Biochemist: The target is a deazaflavin-dependent nitroreductase family protein from Nocardiaceae: MQKLTVERVIAAPIETVFNWFADTENYSASQAVLQNKLIQPAADVPYGVGAVRKVTWFFGRYTERITTYDAPHKIGWVIESGFPAIRHQGAELNFSEVAGGTRVVLTTTAEAAIPFGADFATRTFGFPVLAAGYRSVLKTAEVAITSPRKAQQRTRQGWLAKPRNYVFDQVLKLIRNIHHLMLKVSGGKWGNKQFGMAAIELHVLGRKSKARRTAVLWVPVMEPGRVVLVASKEGDDRDPEWYKNLVATPEVELTIDGVTTPWLAHTADRAEKAELWPRIVKAYHGFAVYQTRTDRDIPVVVCVPREDVGSAADQAFAAGRAKAASKANEAAASNGAAGATKTAGATKAAGAAKPAAARK

The starting design is a 75-residue minibinder: SREEMVKERVEFVADLIKVFDPEFEVMVEDLGEGRVRLTIKKGDEEKSFVFSSKSSDEELIDAVDKVFEAVREMS

In silico complex, binder last:
Amino acid sequence: MQKLTVERVIAAPIETVFNWFADTENYSASQAVLQNKLIQPAADVPYGVGAVRKVTWFFGRYTERITTYDAPHKIGWVIESGFPAIRHQGAELNFSEVAGGTRVVLTTTAEAAIPFGADFATRTFGFPVLAAGYRSVLKTAEVAITSPRKAQQRTRQGWLAKPRNYVFDQVLKLIRNIHHLMLKVSGGKWGNKQFGMAAIELHVLGRKSKARRTAVLWVPVMEPGRVVLVASKEGDDRDPEWYKNLVATPEVELTIDGVTTPWLAHTADRAEKAELWPRIVKAYHGFAVYQTRTDRDIPVVVCVPREDVGSAADQAFAAGRAKAASKANEAAASNGAAGATKTAGATKAAGAAKPAAARK
Amino acid sequence: SREEMVKERVEFVADLIKVFDPEFEVMVEDLGEGRVRLTIKKGDEEKSFVFSSKSSDEELIDAVDKVFEAVREMS
Repeated sequence: MQKLTVERVIAAPIETVFNWFADTENYSASQAVLQNKLIQPAADVPYGVGAVRKVTWFFGRYTERITTYDAPHKIGWVIESGFPAIRHQGAELNFSEVAGGTRVVLTTTAEAAIPFGADFATRTFGFPVLAAGYRSVLKTAEVAITSPRKAQQRTRQGWLAKPRNYVFDQVLKLIRNIHHLMLKVSGGKWGNKQFGMAAIELHVLGRKSKARRTAVLWVPVMEPGRVVLVASKEGDDRDPEWYKNLVATPEVELTIDGVTTPWLAHTADRAEKAELWPRIVKAYHGFAVYQTRTDRDIPVVVCVPREDVGSAADQAFAAGRAKAASKANEAAASNGAAGATKTAGATKAAGAAKPAAARK
Repeated sequence: SREEMVKERVEFVADLIKVFDPEFEVMVEDLGEGRVRLTIKKGDEEKSFVFSSKSSDEELIDAVDKVFEAVREMS
């Protein structure tokens, strides 16, 4: 059982400090807390034992019931439900008189983290995030009590509030580091699929290099005998390099779920694109937005399986696959040995649940 | 801009959900005109939430609260 403690000394009388923390709506003065609503007051003292509150943090939401209310010394509660899921027994604020004011101590009790499985991130990192939130609340309380003029400078754009750069940035950094670790440990498999949009590898003949080139793409339409690609480049006025290569040599390979097969690509004409476009936008509306950002008619590519093999492109594909195989490991993207296999830089988005083209 | 900030915050919420429950499929769509749609799916359950840069901060906070509540219910 782990105990998490956060504390601060506030230069004010104990009753003043206690009353600030007892009023659930005061917590919203912190940039970490989007709202804190008393949804069920207790019978005798509204904030007392039996009161239920909903705390919306910028990182999650919890329903809490007050279990201890000993004014002006203690407030205790349990988390009845919430997201992210956190395994703990309860939390407690303790107030004591000290030289210089009131010492406020927040204590939470946790079970030890289990280092394995999908719940690992929830159990291991949920507490550090919540602890950072409570440190923000304690600092906010001190400012509100001792410097009311400064407290009034909080903007009305709480969720969009300007400089919560410290707490918000620390939590963002933590979340991104966790996300990177999960992708790295899973080899990119975690979050590889989203809403029927799969990440695939497209292998084309480089029109200048004459070597196998690979791009990782999210595919809005994938069905037996047909794979549809979109050359959006996020609304850039220029076509992506993979599309220019594909137009020059329409014999391609697709790697789907680790299986590489030969396909033939063509650019959809106006009628075919008009038929496909509603399905493409239904899969990811961002493609419609990208079209608004450019005068270029964004190409839609239709791939169908091909039986004809043995072209010059297929010979280059076979050589490129052999090089990738001899590199062994993840070295399909081996940089220096094979000018044909410069793939690693294109795969950064493959592990995300969302199409990376929309983010990047 | 306010539009960019709303999108960034919705993308953060999406990343948070994915990190803490990888069984969720999450998609953020730019709808244009300062609107962003967050769609969450787990198993057979799917829910969508629209955020607008024209909404008040209180309305945006209520929308985020509803997203987190839905994630909990779907878990």

Where do they meet?

Structural biologist: The binder's two helices lie against a largely hydrophobic target surface that includes Phe58, Phe83, Trp159, Leu160 and Ile175, with Arg61 alongside. Its strands meet target Gln194 and Phe195. All structures and binding effects here come from computation rather than measurement. Each variant is compared with the parent, the best design so far.

Biochemist: Is binding lost with the binder mutations R2Q and R9F?

Structural biologist: Yes, predicted binding declines sharply. In the parent's first helix, both arginines rest against target Leu160, and Arg9 also against Trp159. The variant cannot be placed reliably, so neither mutation can be singled out.

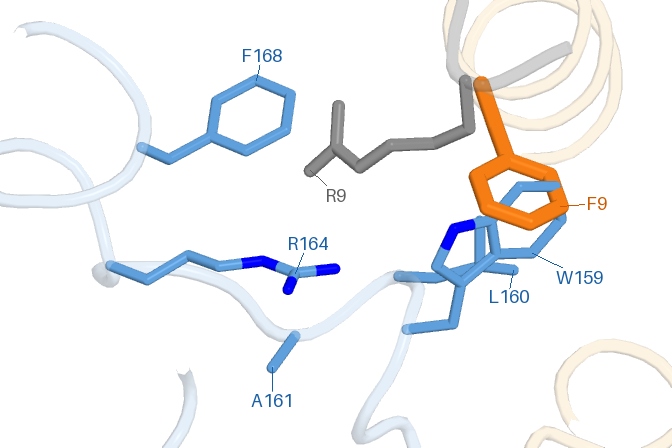
R9F on the parent's pose near target Trp159, Leu160 and Arg164, with the old side chain gray, the new one orange and target residues blue. Throughout, dashed lines are the polar contacts of just the one model drawn; only those that persist from model to model count as bonds in the text.

Biochemist: Say whether F12A raises binding.

Structural biologist: It doesn't; it lowers predicted binding. Phe12, in the binder's first helix, nestles among target Phe58, Val171, Leu172 and Ile175. Alanine only grazes Phe168 and Leu172, and the binder shifts, suggesting that this hydrophobic patch needs a bulkier partner.

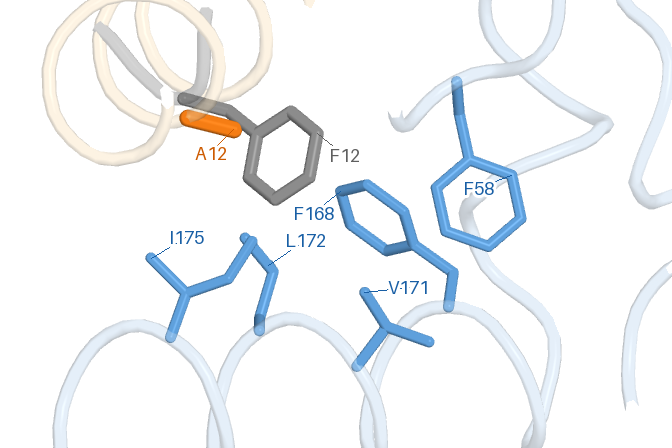
F12A among target Phe58, Val171, Leu172 and Ile175.

Biochemist: Is the variant with V64K and F68V an improvement over the parent?

Structural biologist: No, it's predicted to be a large step backward, with no dependable binding geometry. In the parent's second helix, Val64 touches target Trp159, while Phe68 covers Phe58 through Arg61 and Phe83. Either burying a charge or removing the ring could be responsible.

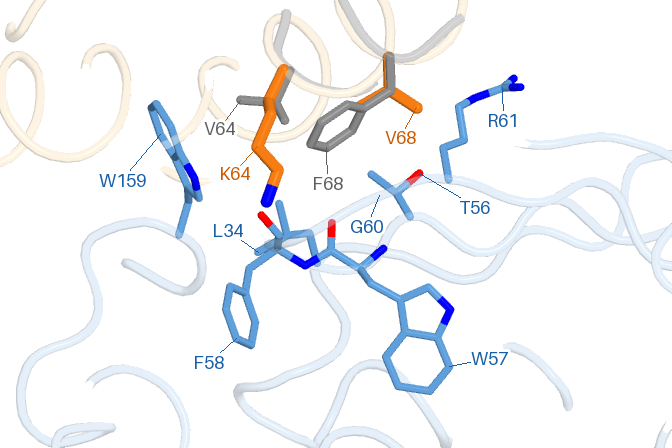
V64K and F68V on the parent's pose near target Phe58, Arg61 and Trp159.

Biochemist: Can you tell me whether V26F with V64S damages the interface?

Structural biologist: Yes, modelled binding suffers badly, and the binder's placement becomes uncertain. Val26, in the parent's first strand, hydrogen-bonds through its backbone to target Gln194. A large ring might disturb that strand, while serine at 64 offers target Trp159 less nonpolar surface.

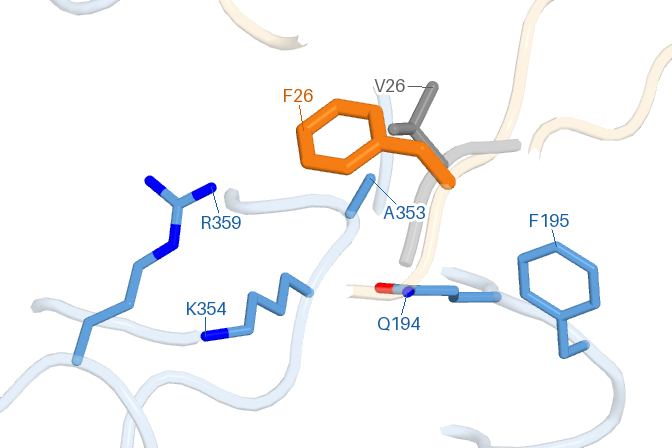
V26F on the parent's pose beside target Gln194 and Phe195.

Biochemist: Evaluate the effect of M27K on affinity.

Structural biologist: Predicted affinity decreases greatly. Binder Met27, also in the first strand, lies against target Gln194 and Phe195. The variant has no trustworthy pose, but a charged tip probably suits this spot less than methionine's nonpolar chain.

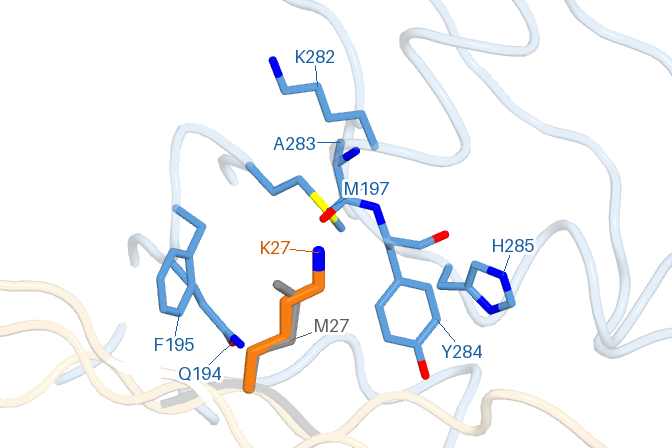
M27K on the parent's pose near target Gln194, Phe195 and Tyr284.

Biochemist: Following D15W and L16Y, how does the binder compare with the parent?

Structural biologist: It is expected to bind far worse. In the parent's first helix, Asp15 just brushes target Ile175, while Leu16 fits against Phe59 and Ile175. Larger aromatics may crowd this region, though the variant's geometry is too uncertain to confirm it.

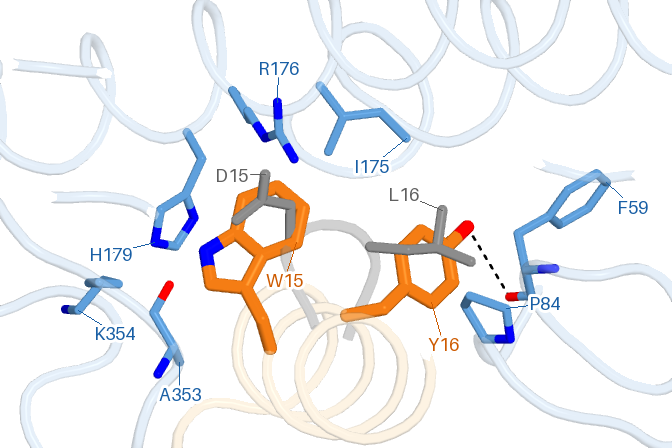
D15W and L16Y near target Phe59, Ile175 and His179.

Biochemist: Is binding lost with F68Y?

Structural biologist: No, predicted binding improves, and this variant becomes the parent. The ring still lies against target Phe59, Gly60, Arg61 and Phe83, and tyrosine adds a hydrogen bond to the Phe58 backbone. Its hydroxyl plausibly anchors a ring that already fits. Elsewhere, binder Asp15 and Lys18 gain contacts with target His179.

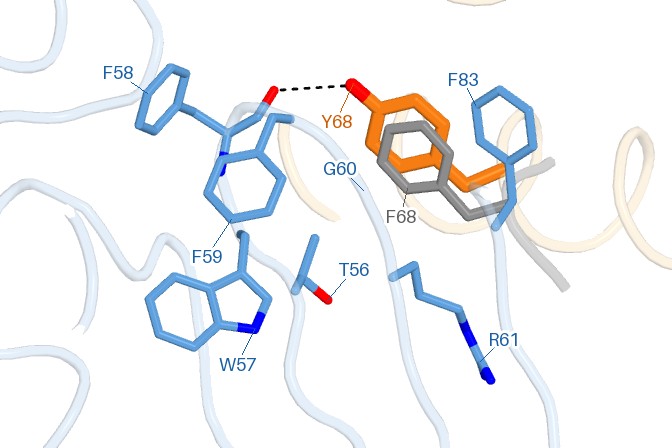
F68Y beside target Phe58, Phe59, Arg61 and Phe83.

Biochemist: Say whether D65E raises binding.

Structural biologist: It doesn't; computed binding falls. Asp65, in the binder's second helix, forms salt bridges with target Lys54 and Arg61 and a hydrogen bond with Thr56. Glutamate reaches Gln35 but gives up Lys54, and binder Glu69 loses its bridge to target Arg61. The shorter acid seems to position its charge better.

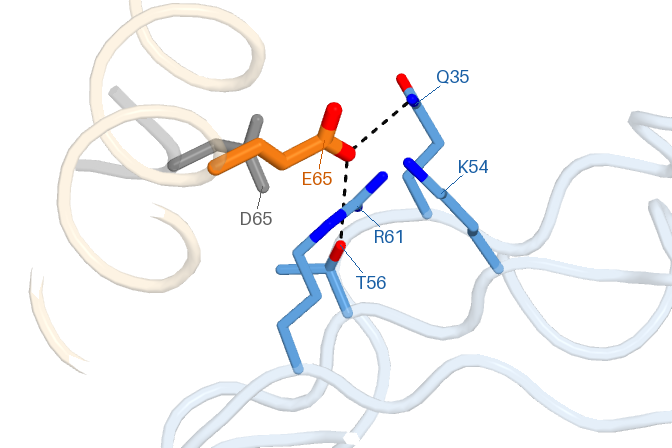
D65E among target Gln35, Lys54, Thr56 and Arg61.

Biochemist: Is V64L with R72K an improvement?

Structural biologist: No, it's predicted to be on par, so the parent stays. Leucine meets target Trp159 as valine does. Near the end of the binder's second helix, Lys72 only skims target Ser81 and Gly82, where arginine sits more closely.

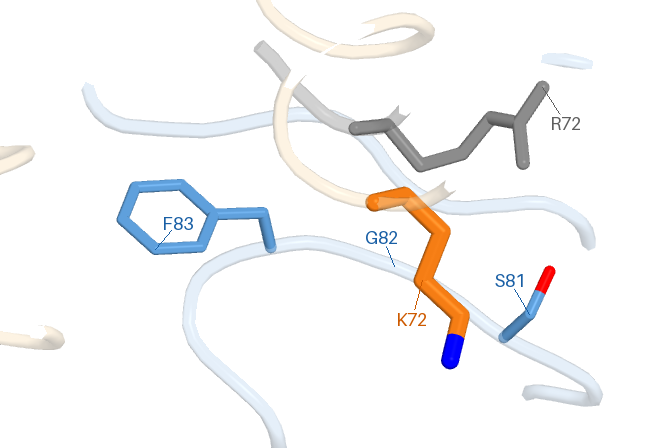
R72K beside target Ser81, Gly82 and Phe83.

Biochemist: Would E25F with V26S damage the interface?

Structural biologist: Yes, binding is expected to suffer. The binder's first strand loses its hydrogen bonds from Glu25 to the target's Phe195 backbone and from Val26 to Gln194. The binder moves, bringing its Phe25 against target Met197, Trp218 and Tyr284, while its Asp15 and Lys18 leave target His179. The new packing apparently fails to compensate.

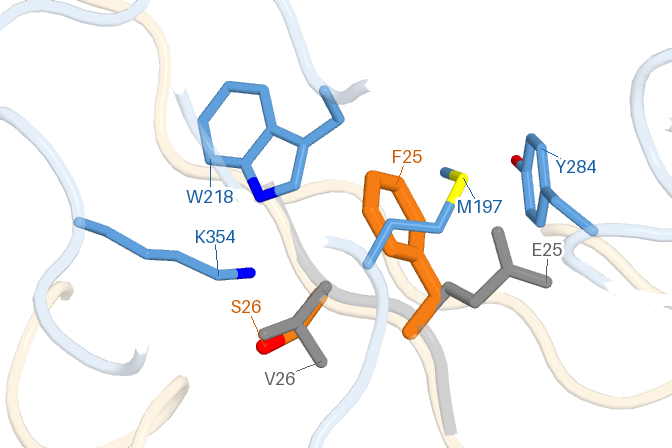
E25F and V26S near target Met197, Trp218 and Tyr284, with the parent overlaid on the variant's pose.

Biochemist: Evaluate the effect of R9L on affinity.

Structural biologist: Computed affinity drops steeply, leaving no reliable pose. In this parent, Arg9 lies against target Trp159 and Phe168 and hydrogen-bonds to the backbones of Trp159 and Ala161. Leucine's side chain cannot donate those bonds, nor can the phenylalanine tried earlier, which may explain both results.

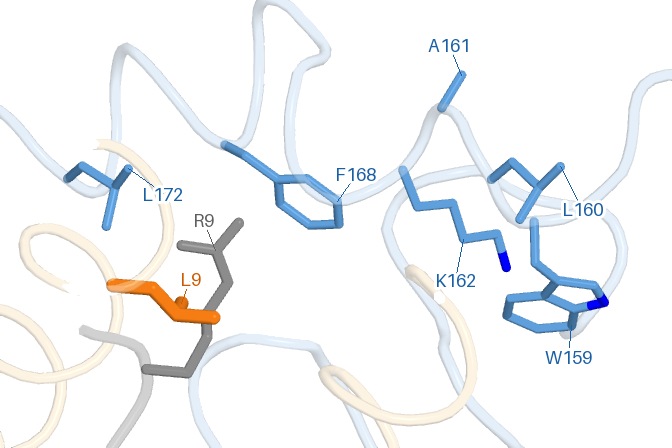
R9L near target Trp159, Ala161 and Phe168.

Biochemist: Following R37K and Y68F, how does the binder compare?

Structural biologist: It is predicted to bind much worse than the parent. Removing the hydroxyl removes the bond to the target's Phe58 backbone, and the binder shifts, losing contacts with target His179. Binder position 37, in the second strand, makes no lasting target contact with either side chain, but an indirect contribution remains possible.

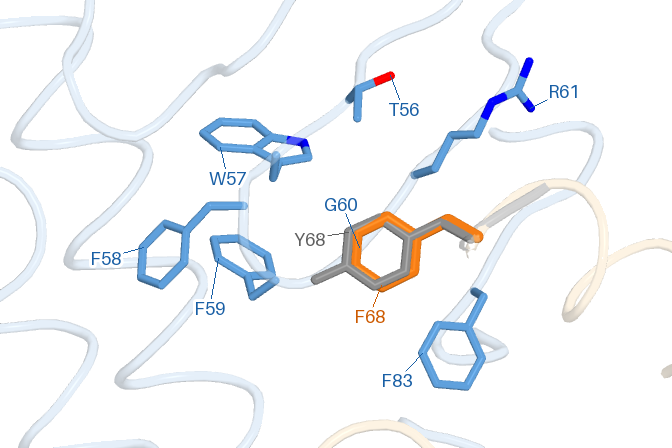
Y68F near target Phe58, Arg61 and Phe83, with the parent overlaid on the variant's pose.

Biochemist: Is binding lost with K18R and R72I?

Structural biologist: No, the prediction is a gain, and both mutations carry forward. Arg18, in the binder's first helix, rests on target His179 as lysine does. Binder Ile72 keeps target Gly82 and exchanges Ser81 for Arg61 and Phe83. A nonpolar side chain may suit that aromatic ring and positive charge better than arginine, but the credit belongs to the pair.

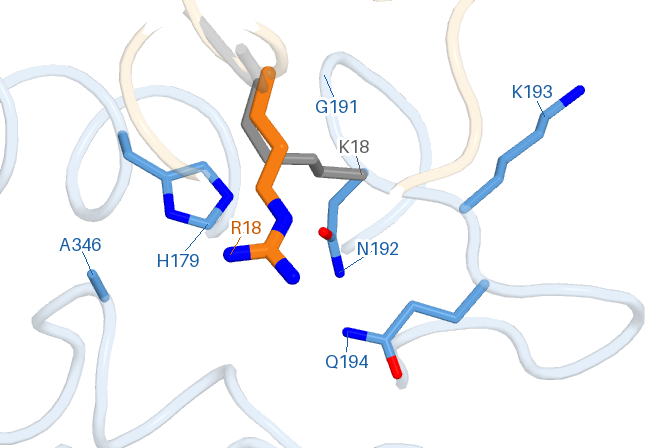
K18R near target His179, Lys193 and Gln194.

Biochemist: Say whether R2M with D30I raises binding.

Structural biologist: It doesn't; modelled binding is flat, and neither is kept. Methionine preserves the contact with target Leu160. In the binder's first strand, Ile30 trades aspartate's salt bridge to target Arg293 for glancing contacts around Tyr284 and Val289, so that bridge appears dispensable here.

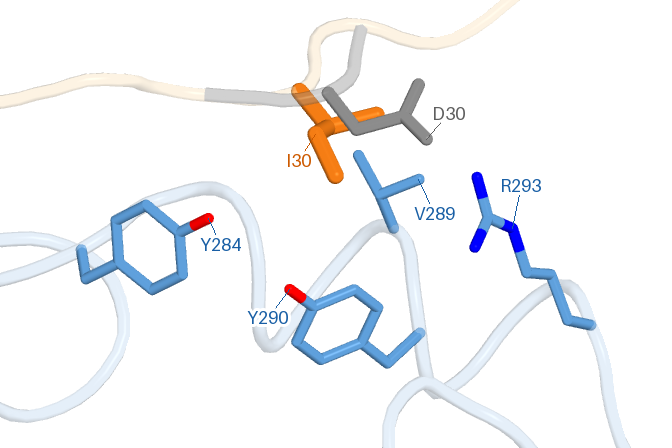
D30I near target Tyr284, Val289, Tyr290 and Arg293.

Biochemist: Is R2I with L60F an improvement over the parent?

Structural biologist: No, predicted binding is comparable, and the parent stays. Binder position 2 loses its contact with target Leu160. Phe60, in the binder's second helix, meets target Trp159 and Leu160 just as leucine does, so the ring finds no new partner.

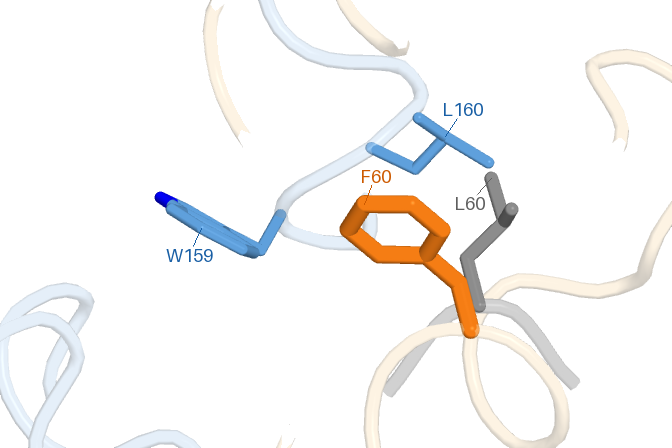
L60F beside target Trp159 and Leu160.

Biochemist: Which design comes out best overall?

Structural biologist: The one carrying K18R, F68Y and R72I, predicted to bind far better than the start: SREEMVKERVEFVADLIRVFDPEFEVMVEDLGEGRVRLTIKKGDEEKSFVFSSKSSDEELIDAVDKVYEAVIEMS

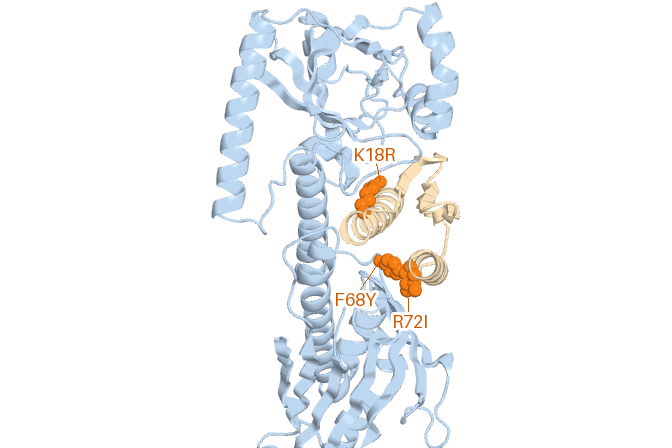
The final complex, with the target pale blue, the binder pale orange and the K18R, F68Y and R72I side chains as orange spheres.

Biochemist: What does this target want from a binder?

Structural biologist: The predictions favor hydrophobic packing secured by hydrogen bonds to the target's backbone. On the binder's first helix, that means arginine at 9 for the target's Trp159 region and a large nonpolar residue at 12. On the second, it means tyrosine at 68 for the target's Phe58 backbone and aspartate at 65 for target Lys54 and Arg61. Binder Arg18 and Ile72 are favored together, as are Met27 and probably Glu25 and Val26 beside target Gln194 and Phe195.

Binder positions 2, 30, 60 and 64 tolerate the nonpolar replacements tried, though only paired mutations show this. The predictions argue against hydrophobic replacements at 9, shrinking 12, lysine at 27 and lengthening 65. With less certainty about individual causes, they also disfavor bulky aromatics at 15, 16, 25 and 26, polar residues at 64, and losing the ring at 68.